# Reshaping a minibinder against a guanosine polyphosphate enzyme

The target was a guanosine polyphosphate synthetase/pyrophosphohydrolase from Bacteroidota, possibly just one domain of it. Its binding site was a largely helical surface mixing greasy and polar side chains, with loop and strand segments at one end. A 64-residue minibinder faced it with two helices. Every structure and binding outcome described here was computed, not measured.

Target sequence: MNNSKSQADLYRDALYFACKAHEGQKMSTSIPNVEFPYFLHITEVMTETLIAFQETNNQKLNQDLGVLVAILHDTIEDTSVTLEEIETKYGTEVKNGVWAMTKNEILPKEKQMNDSLEKLLKQPKEVQFVKLADRIVNLKEPPHYWNLEKRKRYQKEAQTILEKLGSTNEYLAKRLEDKIKNYEQYF

Starting binder: NTAEAFVFAFSARYDLVQEHIEELEEEGGETSEEEIKLLYEFLATMFEDMPPSAQEAVKKHFSQ

Here is the predicted structure of the unmutated complex.
Amino acid sequence: MNNSKSQADLYRDALYFACKAHEGQKMSTSIPNVEFPYFLHITEVMTETLIAFQETNNQKLNQDLGVLVAILHDTIEDTSVTLEEIETKYGTEVKNGVWAMTKNEILPKEKQMNDSLEKLLKQPKEVQFVKLADRIVNLKEPPHYWNLEKRKRYQKEAQTILEKLGSTNEYLAKRLEDKIKNYEQYF
Amino acid sequence: NTAEAFVFAFSARYDLVQEHIEELEEEGGETSEEEIKLLYEFLATMFEDMPPSAQEAVKKHFSQ
Repeated sequence: MNNSKSQADLYRDALYFACKAHEGQKMSTSIPNVEFPYFLHITEVMTETLIAFQETNNQKLNQDLGVLVAILHDTIEDTSVTLEEIETKYGTEVKNGVWAMTKNEILPKEKQMNDSLEKLLKQPKEVQFVKLADRIVNLKEPPHYWNLEKRKRYQKEAQTILEKLGSTNEYLAKRLEDKIKNYEQYF
Repeated sequence: NTAEAFVFAFSARYDLVQEHIEELEEEGGETSEEEIKLLYEFLATMFEDMPPSAQEAVKKHFSQ
């Protein structure tokens, strides 16, 4: 029986699993030649998601589902981790949530965001919180090499996410709206 | 316990950042100094976004 673990132990174990999966992966920053370990992004998304649950204060919500999906959300897209692995370790709901967060690369690039949003709309609210949190975290000073057109396109994408998912959580919707507005400082 | 989850998430991030800073200090140079500054700002931003109860739990954890 694996039910003796505390919630903190569950989240710690998931973080270590994700950390190993993302080993060596870097993320670009606004400063040339400066990169961070990608795992730092994972911790940001986890934290934003935790804050959303705290601010929502709804005991019917499954916090573990949201937090585990936040920790694991890029493992299928970016690593060799499989959906079967996630299902075995964390269950079907977590696997389904991570899949909904994953872009389907078989599709044309212009259709990938809409496909992901359609999958997310079929998921519990807790998974949709993760998509909002992920975009909030990413609406910071962009990589130094993004041109103006790409920055504007990224802002438009964020507006679409807000329109499709924003009704699921008032706190996250307001956070995302503010981040979208402030993103214009980087044009 | 939500407060404990915040302490753990921050602690795990702090440990990883410290390991990365140690690697950058071994390399040296102006680029490494900027990276170190950004890493500390990154930790500070995460801390500032936490609810007050989580901030107090984190402070208690690291002041011991």

Each mutant carried one binder substitution and was compared with the parent sequence, meaning the best design up to that point.

1. F42->Y added a hydroxyl to a second-helix ring that lay against the target's L40 and E44. Predicted binding was essentially unchanged. The tyrosine hydrogen-bonded to E44 but left L40, and the binder's D49 lost its salt bridge to the target's R175, so gains and losses may have cancelled.

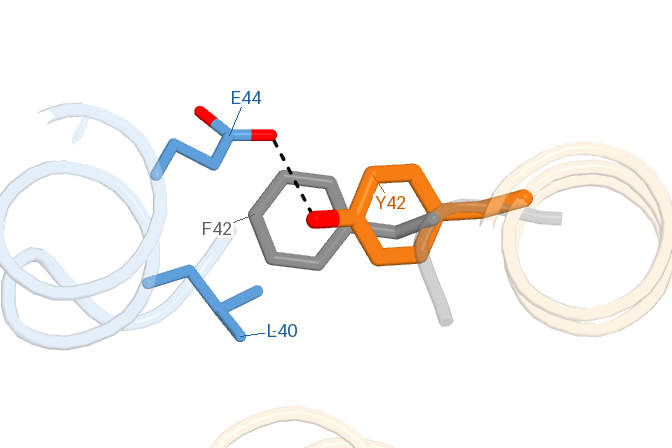
F42->Y with the target's L40 and E44, showing the old side chain in gray, the new one in orange and target residues in blue. The close-ups each come from a single predicted structure, whose polar contacts are dashed; some don't hold up in repeat predictions, and the text doesn't count them.

2. P51->T replaced a proline in the loop after the second helix, where it rested against the target's Q54. The mutant was a poorer predicted binder. It could not be placed reliably on the target, perhaps because the loop needed proline's rigid backbone.

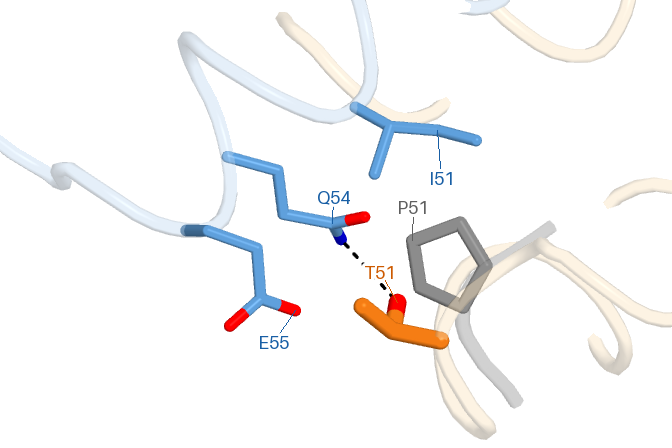
P51->T near the target's I51, Q54 and E55.

3. E35->Q removed the charge from a second-helix residue touching the target's V34. It made no real difference to predicted binding. The glutamine hydrogen-bonded to the backbone of the target's P32, but the binder shifted, and its L16 and V17 lost their hydrophobic contacts, possibly offsetting that bond.

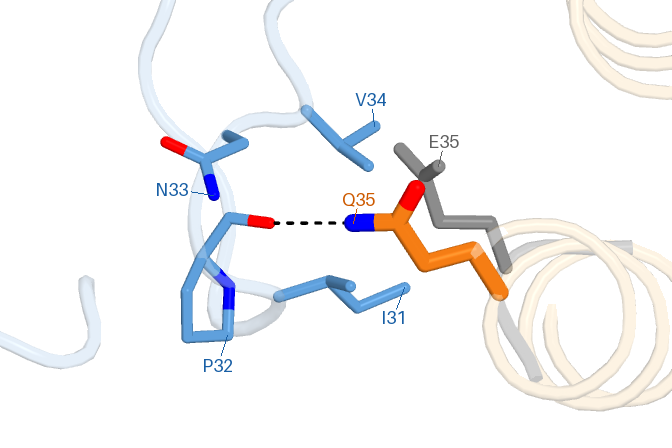
E35->Q with the target's I31, P32, N33 and V34, the old binder laid onto the new pose.

4. P51->L put a larger, greasy side chain in place of the proline beside the target's Q54. The result was a predicted loss, with no trustworthy bound arrangement. Since neither threonine nor leucine could stand in, proline's shape probably mattered more than its hydrophobicity.

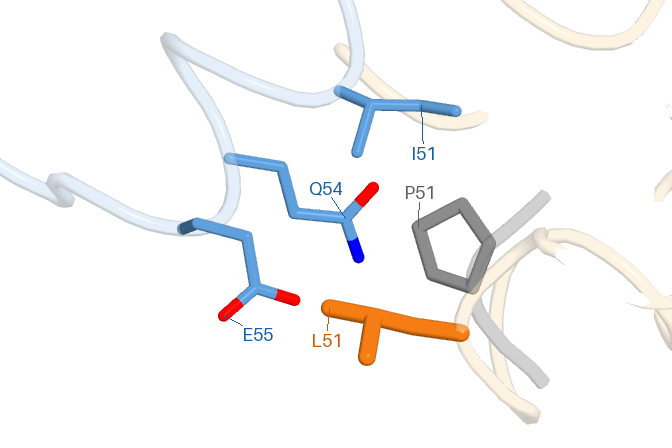
P51->L near the target's I51, Q54 and E55.

5. F8->K exchanged a first-helix ring, nestled among the target's Y11, R12 and L15, for a flexible, positively charged chain. This was a poorer predicted binder, and its position on the target was uncertain. Lysine presumably gave up the ring's broad contact surface while bringing like charge toward R12.

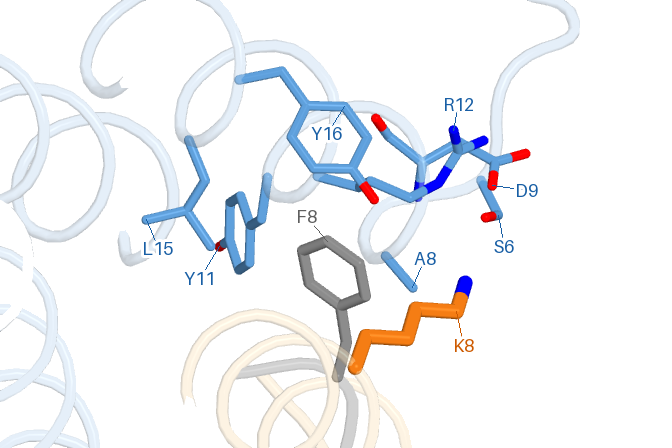
F8->K among target residues including Y11, R12 and L15, the mutant laid onto the earlier design's pose.

6. H20->E altered a first-helix residue that sat against the target's P37. Predicted binding held steady. The glutamate touched the neighbouring F36 instead, while the binder's L38 lost contact with that ring, which suggested a reshuffling with little net effect.

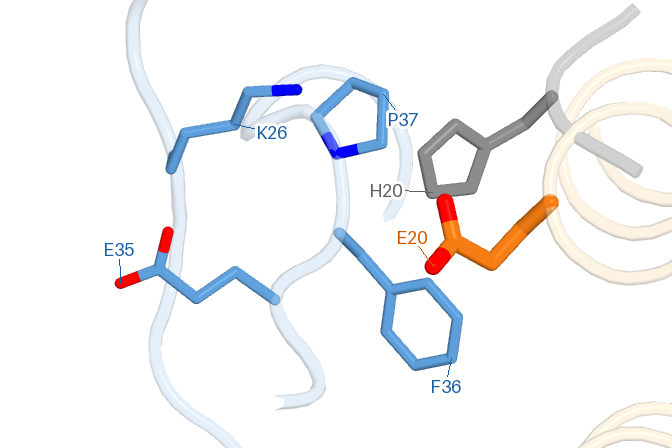
H20->E with the target's K26, E35, F36 and P37.

7. R13->M changed a mid-helix arginine that hydrogen-bonded to the target's T43 and lay along T43 and E44. The mutant was a far better predicted binder and became the parent sequence. Methionine settled against the target's T43 and M46, and the binder shifted, bringing its A9 against the target's L50 and its A12 against R12. An uncharged, flexible chain probably suited this partly greasy spot better than arginine, whose charge is costly to bury.

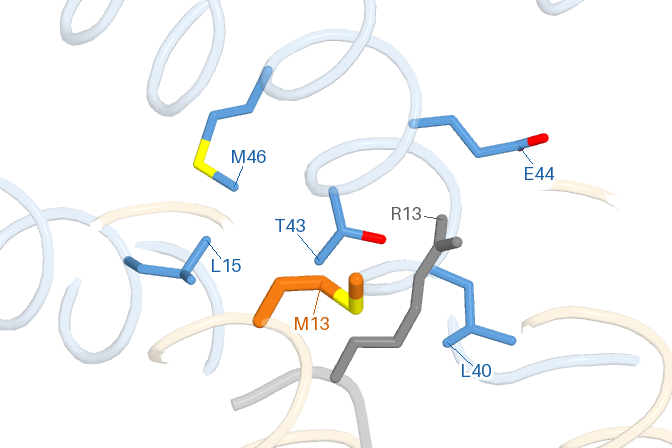
R13->M with the target's L15, L40, T43, E44 and M46.

8. D49->L replaced an aspartate at the end of the second helix that formed salt bridges with the target's R175 and K179. A predicted gain followed, and the substitution was carried forward. Leucine met the target's I51, while the binder's T2 gained a hydrogen bond to the target's Q63. Covering I51 was probably worth more than the ion pairs. Removing the acid may also have helped, as it had sat near the target's like-charged E48 in the starting design.

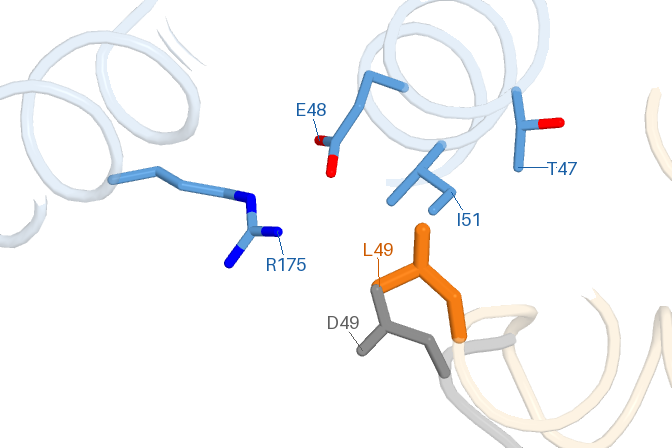
D49->L with the target's T47, E48, I51 and R175, the old binder laid onto the new pose.

9. L16->E put an acid on the first helix, where leucine had touched the target's L15, Y16, C19 and F39. This mutant was a better predicted binder and took over as the parent sequence. Glutamate lay against the target's P37, F39 and L40, while the binder's A5 gained contacts with the target's Y11 and L50. The acid formed no salt bridge, so the benefit may have come from removing leucine and letting the helix reseat.

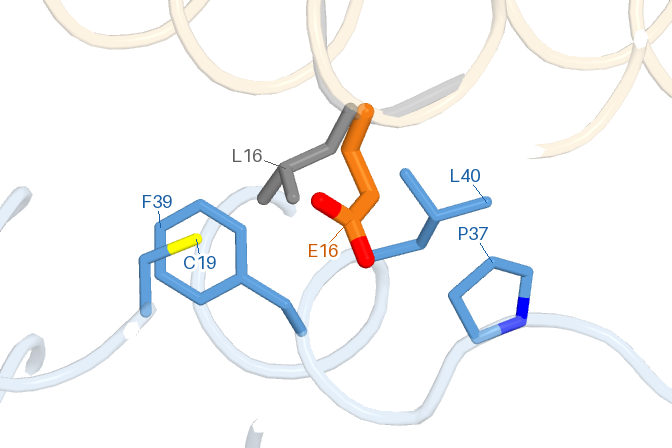
L16->E with the target's C19, P37, F39 and L40, the old binder laid onto the new pose.

10. E19->A trimmed a first-helix glutamate that had no lasting contact with the target. The predicted effect was neutral. Alanine stayed out of reach too, consistent with a position outside the interface.

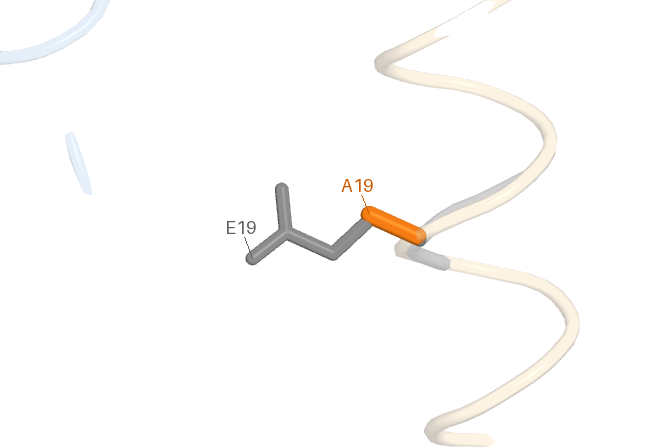
E19->A, with no target residue close enough to be drawn.

11. K37->R swapped one positive side chain for another at a second-helix position with no persistent target partner. Predicted binding stayed level. Arginine found no partner either. The binder's E23 lost its salt bridge to the target's K26, and its H20 lost a hydrogen bond to the target's backbone, apparently at little cost.

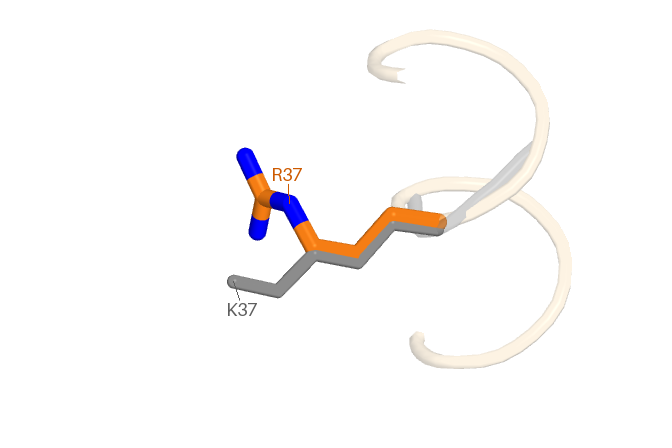
K37->R, with no target residue near enough to appear.

12. M46->Q made a second-helix residue more polar where it leaned on the target's E44 and T47. The mutant and the parent sequence were comparable predicted binders. Glutamine only grazed those residues, suggesting that the methionine's contacts had contributed little.

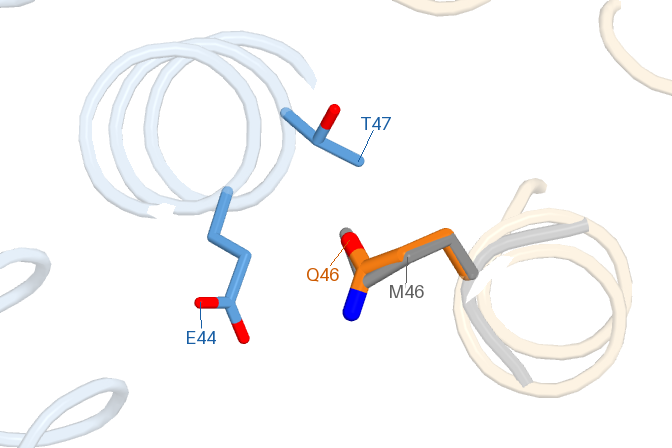
M46->Q with the target's E44 and T47.

13. E16->S shortened the binder's glutamate lying against the target's P37, F39 and L40. There was no appreciable predicted gain or loss. Serine hardly reached those residues, which supported the idea that the earlier gain owed more to losing leucine than to glutamate's charge or length.

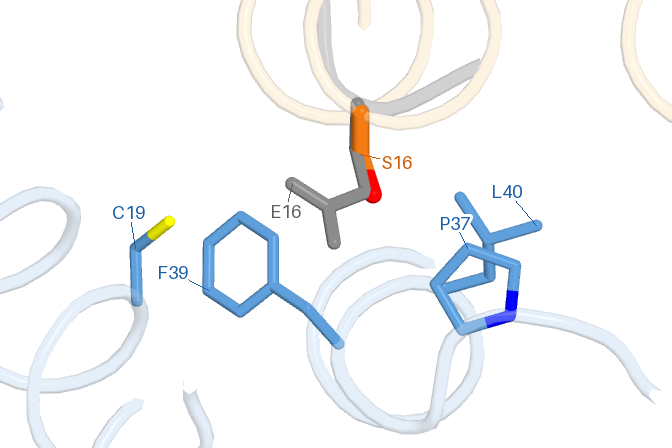
E16->S with the target's C19, P37, F39 and L40.

14. A9->G removed a first-helix methyl group that touched the target's M46. Predicted binding was about the same. Glycine merely brushed the target's L15, T43 and M46, so the methyl seemed dispensable, although glycine generally makes helices less stable.

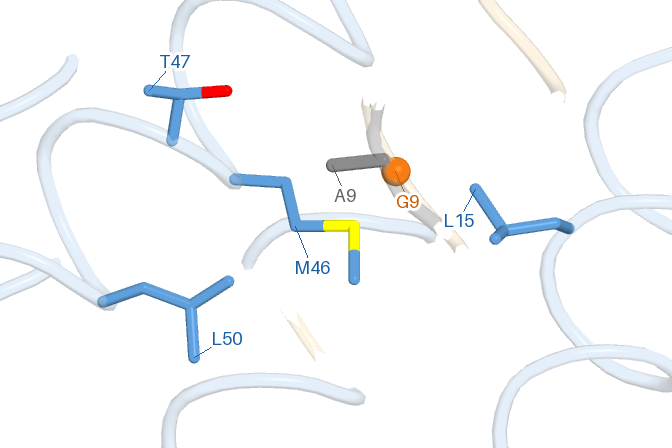
A9->G with the target's L15, M46, T47 and L50.

15. F6->Y added a hydroxyl to the first-helix ring covering the target's T47, L50 and I51. This gave an equivalent predicted binder. Tyrosine stayed against L50 and I51 and hydrogen-bonded to their backbone and to the target's Q54. Meanwhile the binder's T2 lost its bond to the target's Q63 and its F8 left the target's Y11, which may have balanced the new bonds.

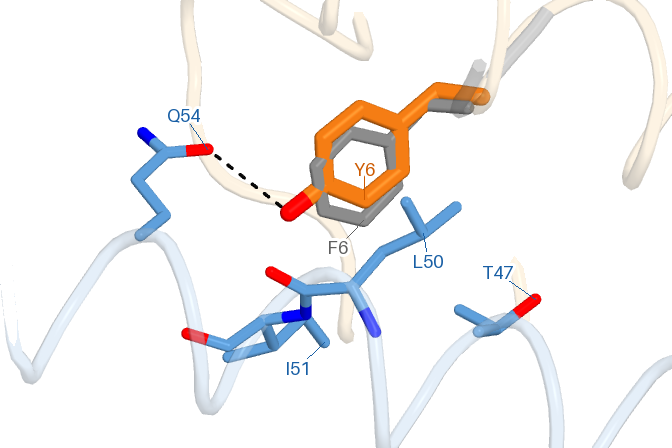
F6->Y with the target's T47, L50, I51 and Q54.

16. L39->V shortened a second-helix side chain resting on the target's F36. The substitution left predicted binding where it was. Valine still reached the ring, so a smaller hydrophobic group appeared sufficient.

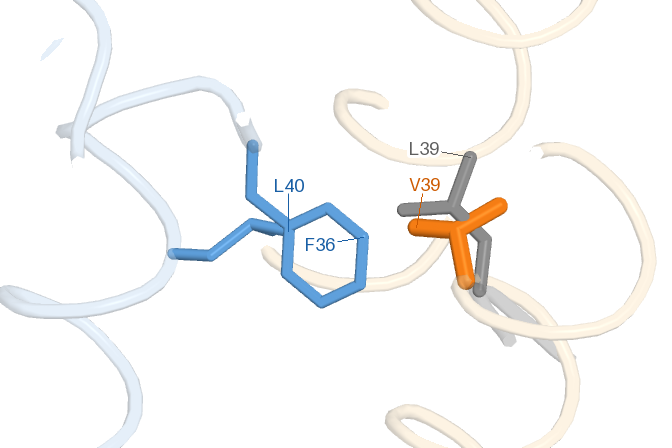
L39->V with the target's F36 and L40.

The best design overall was mutant 9, carrying R13->M/D49->L/L16->E. It was a far better predicted binder than the starting design, and its interface was modelled with confidence.

Final binder: NTAEAFVFAFSAMYDEVQEHIEELEEEGGETSEEEIKLLYEFLATMFELMPPSAQEAVKKHFSQ

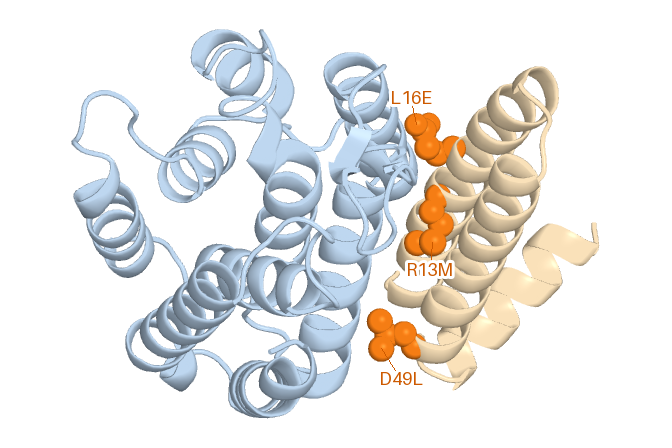
The whole final complex, with the target in pale blue, the binder in pale orange and the side chains that differ from the start as orange spheres.

Against this target, the predictions favored a mostly hydrophobic face. On the binder's first helix, that meant uncharged methionine at position 13 against the target's T43, phenylalanine at 8 beside the target's Y11 and R12, and either aromatic ring tested at 6 over the target's L50 and I51. Position 16 did better with glutamate or serine than with leucine. On the second helix, leucine at 49 against the target's I51 was preferred, followed in the loop by proline at 51 beside the target's Q54. The binder's L38, L39 and F42 covered the target's F36, with valine tolerated at 39 and tyrosine at 42.

The predictions argued against arginine at binder position 13, lysine at 8, aspartate at 49, and threonine or leucine at 51. New hydrogen bonds from positions 6, 35 and 42 brought no net predicted gain, and positions 9, 19, 20, 37 and 46 accepted the substitutions tried.